# Refining a minibinder against a Sinorhizobium M10 family protein

The target is an M10 family metallopeptidase C-terminal domain-containing protein from Sinorhizobium, possibly a single domain of it.

Target sequence: MTSQRGVIASLANVSANTTDAAGDTYYSIENLIGTNYGDQLYGNSAGNGLTGGNGNDSVAAGDGNDAIYGGAGADRLWGQGGADRFLFKSVAESSGTLVDTIFDFVPSSGDRIDVSAIDASVNTSGNQGFTFIGTAAFKGRAGEFRYVKEASDTYIYADVNGDKKADLAIHLDEAVTLTKDFFIL

Starting minibinder, 69 residues: DPYNYTAILESDGIRAIRQEGNRVIVDFDGGTATADLSDLTDDEVAVSYTDADGNTYSVTIVRDADRRR

The site comprises two target strands, V7 to S10 and N31 to I33, and nearby loops, including the one carrying Y27 and I29. The binder's first strand pairs with the target backbone between S28 and I33, while its second strand hydrogen-bonds to target S10. All structures here are computed, and every binding outcome is a prediction drawn from a modelled interface rather than a measurement.

## Trial 1: P2L and E10V

The starting design is the first template, the best design so far, on which replacements are made. Binder loop residues P2 and E10 only graze target Y26 and T35, respectively.

The predicted effect is neutral, and the template stays. L2 now rests against target Y26, while V10 merely brushes G34 and T35. Binder D1 adds backbone hydrogen bonds to target D24 and Y26, but these peripheral contacts seem to matter little.

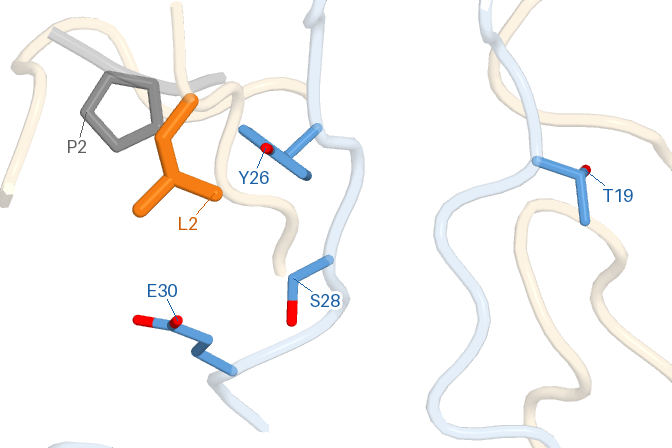
P2L near target T19, Y26, S28 and E30, with the old side chain gray, the new one orange and target residues blue. In every panel, a dashed line is a polar contact in that particular model; the text counts only contacts that most of the models share.

## Trial 2: S38L

Binder S38 sits in a loop against target Y27.

Predicted binding is essentially unchanged, so serine stays. Leucine meets the same tyrosine, while binder N22 stops packing against it. The larger side chain may simply trade one contact for another.

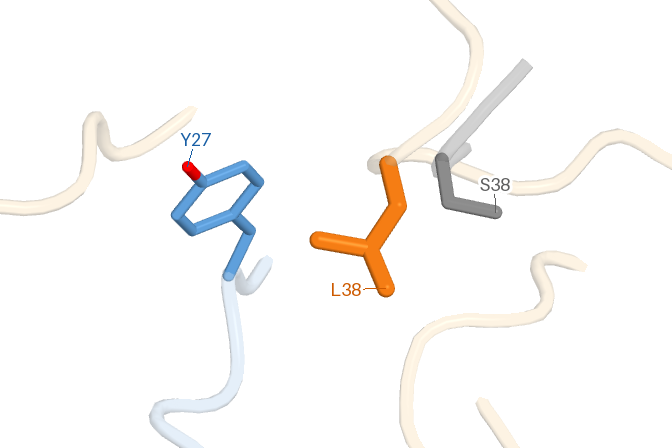
S38L beside target Y27.

## Trial 3: I8L

In the binder's first strand, I8 lies against target I33.

The replacement has no appreciable predicted effect and is dropped. L8 also touches I33, suggesting that either branching pattern serves this hydrophobic contact.

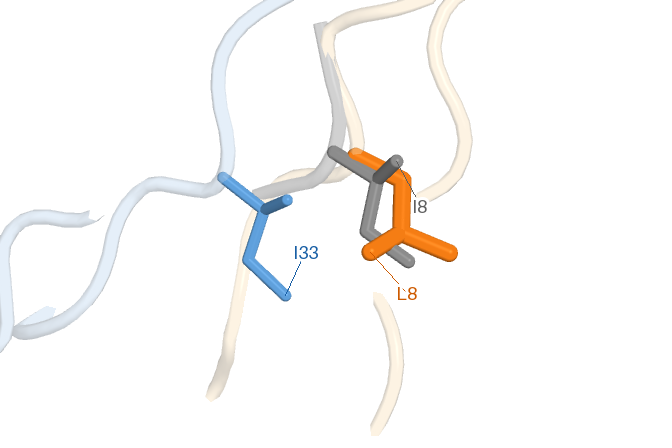
I8L beside target I33.

## Trial 4: A7F and I17K

Binder A7, in the first strand, forms backbone hydrogen bonds with target N31 and I33. I17, in the second, does likewise with target S10.

The predicted effect is strongly negative, and the template is kept. No reliable bound arrangement emerges, so there are no new contacts to read. A bulky ring could obstruct strand pairing, or lysine could bring charge into a nonpolar spot, but the trial cannot separate the two.

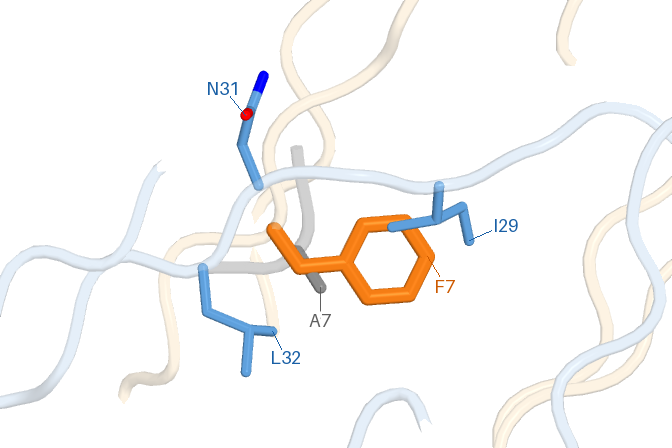
A7F with target I29, N31 and L32.

## Trial 5: R18Y

Binder R18, in the second strand, makes only glancing contact with target A12 and V14.

The prediction hardly moves, and arginine remains. Y18 just reaches target S10, so this side chain probably contributes little. Neighbouring I17 gains a backbone hydrogen bond to target I8 without evident benefit.

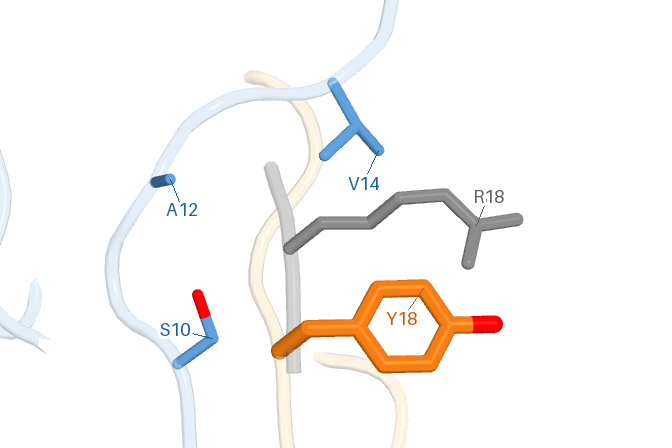
R18Y with target S10, A12 and V14.

## Trial 6: D12N and L37F

Both binder positions lie in loops, with D12 touching target S3 and L37 touching target Y27.

Together the replacements are predicted to be neutral, and neither is kept. N12 contacts target M1 instead, and F37 finds no lasting partner. Hydrogen bonds elsewhere are both gained and lost, perhaps cancelling out.

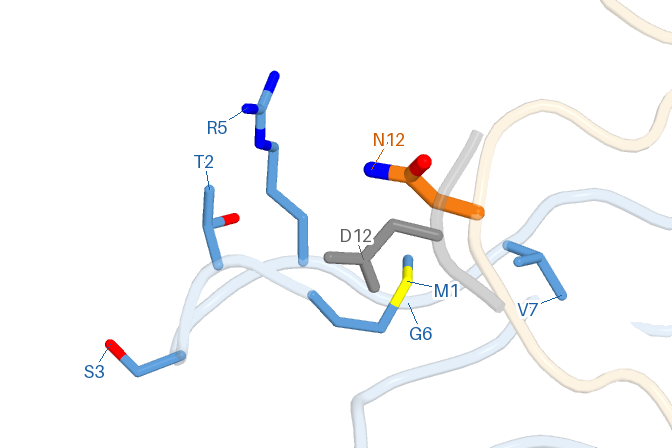
D12N with target M1, T2, S3, R5, G6 and V7.

## Trial 7: Y3H and D12P

Binder loop residue Y3 leans on target Y27 and makes backbone hydrogen bonds with Y26 and S28. Binder D12 touches target S3.

The predicted effect is positive, and both replacements enter the template. H3 keeps the Y27 contact and the S28 bond, while P12 has no persistent target contact. Binder N4, L9 and Q19 gain contacts with target E30, I33 and N13, respectively. Proline may stiffen its loop, or the smaller histidine may fit better, but neither can be credited alone.

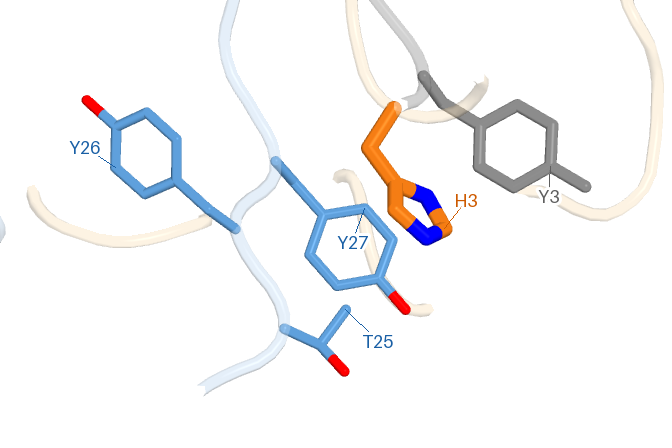
Y3H with target T25, Y26 and Y27.

## Trial 8: A7S and N22E

Binder A7 pairs with the backbone of target N31 and I33, and binder loop residue N22 rests on target Y27.

This pair has a large negative predicted effect and is discarded. The binder cannot be placed on the target with confidence. Serine might bury an unsatisfied hydroxyl, or glutamate might sit poorly near Y27; either or both could be responsible.

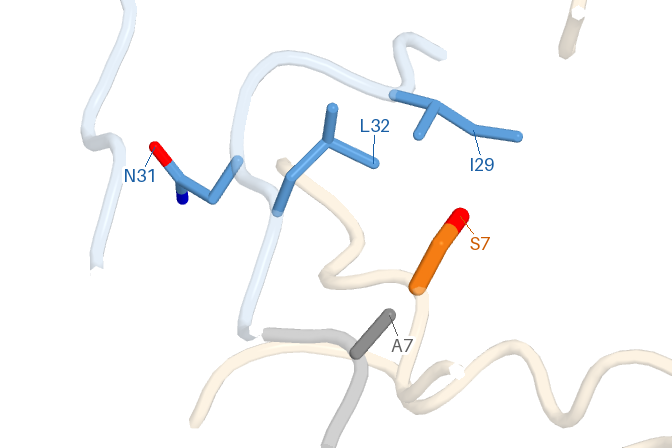
A7S with target I29, N31 and L32.

## Trial 9: Y5F

Binder Y5, in the first strand, lies against target Y27 and I29 and shares backbone hydrogen bonds with S28, E30 and N31.

Removing its hydroxyl has a positive predicted effect, so F5 joins the template. Phenylalanine preserves all those contacts, and binder N22 gains a hydrogen bond to the backbone of target Y27. A less polar ring may suit the surface around I29 in this template.

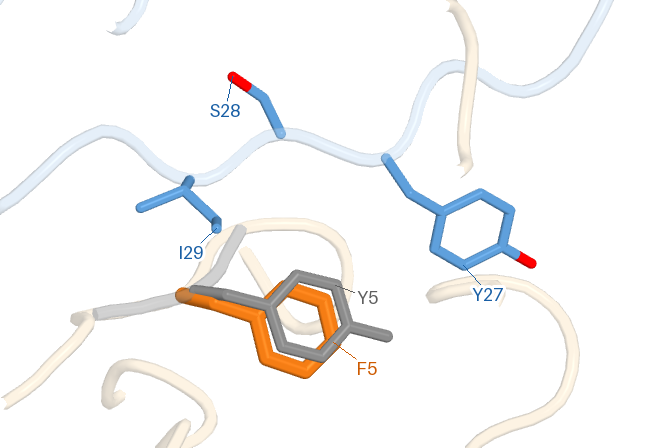
Y5F with target Y27, S28 and I29.

## Trial 10: P2H

In the current template, P2 in the binder's opening loop has no stable target contact.

The predicted effect is negligible, and proline stays. H2 meets target Y26 and hydrogen-bonds to E30, and backbone pairing extends to binder D1. Binder N22 loses its bond to target Y27, however, which may offset the gains.

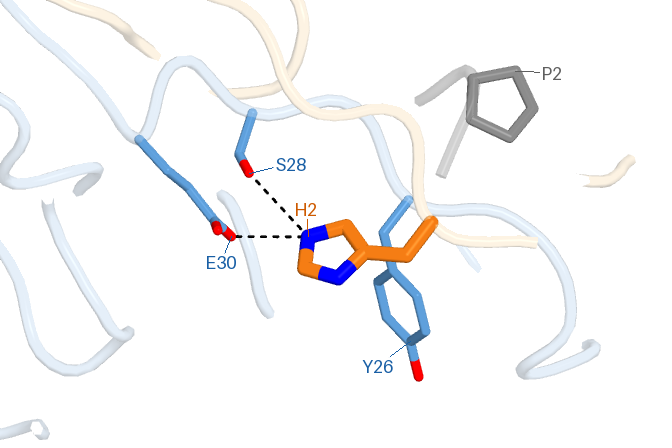
P2H with target Y26, S28 and E30, the old binder laid onto the new pose.

## Trial 11: I17L

Binder I17 now pairs with the backbone of target I8 and S10 and touches A9.

Here the predicted effect is positive, and L17 is carried forward. Leucine makes the same contacts, while binder L9 reaches target L32 and binder D29 forms a salt bridge with target R5. Moving the side-chain branch away from the backbone may let the surfaces settle together more comfortably.

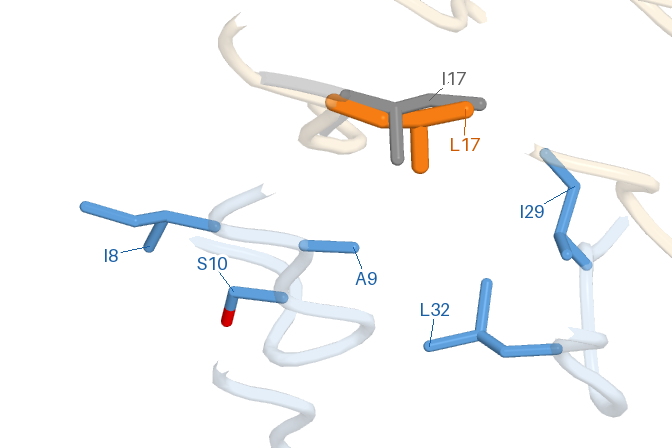
I17L with target I8, A9, S10, I29 and L32.

## Trial 12: F5Y

Binder F5 touches target I29 and pairs with S28, E30 and N31. This replacement restores the starting tyrosine.

Predicted binding stays about level, so the template retains F5. Y5 keeps those contacts and adds target Y27, while binder D29 loses its salt bridge. Phenylalanine's earlier advantage therefore appears to depend on context, and the hydroxyl is tolerable.

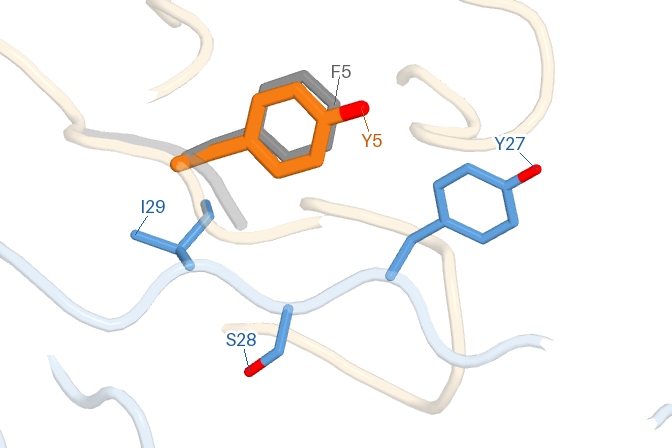
F5Y with target Y27, S28 and I29.

## Trial 13: A7L

Binder A7 now nestles against target I29 while pairing with N31 and I33.

Leucine's predicted effect is sharply negative, and alanine stays. L7 keeps the backbone bonds and also reaches target L32. However, binder E10 loses its contacts with target T35 and N36, and binder R15 loses its backbone bond to target I8. The extra bulk probably wedges neighbouring segments apart, which would also fit the result with phenylalanine.

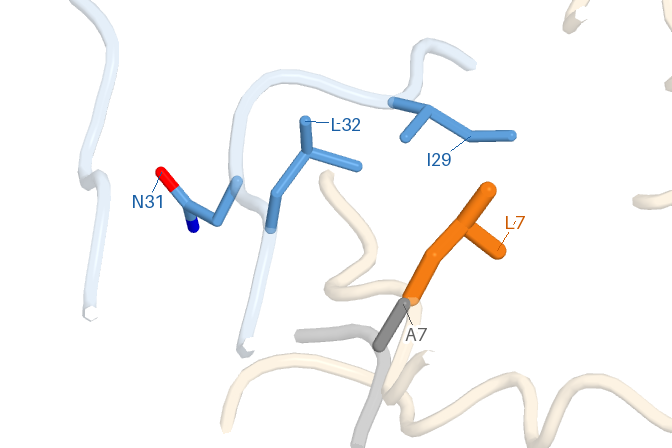
A7L with target I29, N31 and L32.

## Trial 14: R15E

Binder R15, in the second strand, pairs with the backbone of target I8 and lies against target R5, bringing two positive charges close.

Reversing the charge has a strongly negative predicted effect, so R15 remains. E15 keeps the backbone bond but does not engage R5, and the salt bridge from binder D29 to R5 disappears. Arginine's packing may hold target R5 in place for D29, whereas glutamate may repel that aspartate.

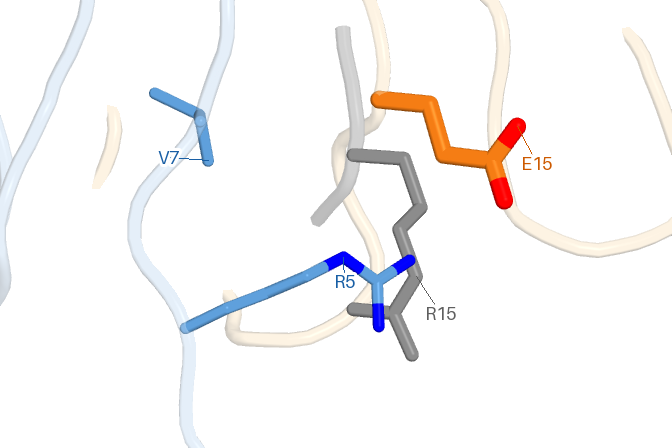
R15E with target R5 and V7.

## Trial 15: P2H

Binder P2 still lacks a consistent target partner, and the template now carries L17.

Once again the predicted effect is neutral, and the replacement is not kept. H2 touches target Y26, and binder D1 bonds to that residue's backbone. Binder N22 again loses its bond to target Y27, suggesting the same trade as before.

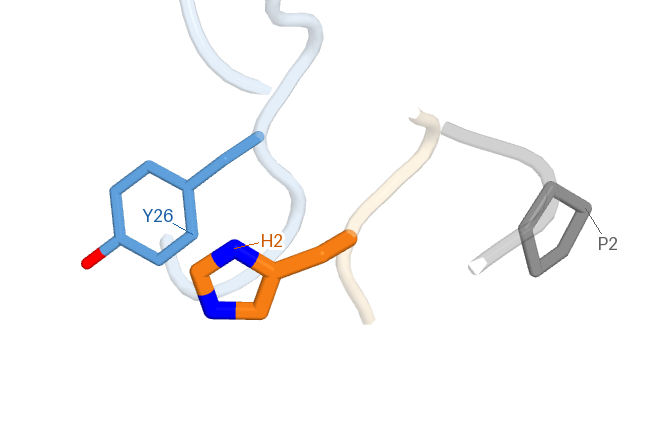
P2H with target Y26, the old binder laid onto the new pose.

## The final design

The best design comes from trial 11 and carries Y3H, Y5F, D12P and I17L. Relative to the start, their combined predicted effect is strongly positive, and the interface is modelled with confidence.

Final sequence: DPHNFTAILESPGIRALRQEGNRVIVDFDGGTATADLSDLTDDEVAVSYTDADGNTYSVTIVRDADRRR

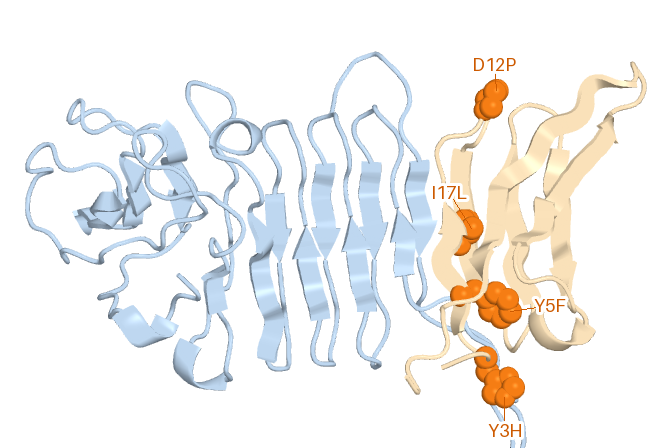
The final complex, with the target pale blue, the binder pale orange and side chains that differ from the start as orange spheres.

## What this target wants from a binder

The predictions favor backbone pairing along two stretches: binder positions 3, 5, 7 and 9 with target S28 to I33, and positions 15 and 17 with target I8 and S10.

Around that framework, they favor closely fitted nonpolar side chains. Position 5 suits an aromatic ring against target I29, with phenylalanine matching or beating tyrosine. Position 7 suits small alanine, and position 17 prefers leucine to isoleucine. Binder L9, never varied, covers target V7, L32 and I33. H3 and P12 are supported as a pair, and R15 is worth keeping, with D29, beside target R5.

The predictions argue against bulk at position 7 and glutamate at 15, however inviting the charge reversal looks. A7F with I17K, and A7S with N22E, are disfavored as pairs, with individual blame unresolved. The replacements tried at 2, 8, 10, 18, 37 and 38 bring no clear predicted gain, even when they add contacts.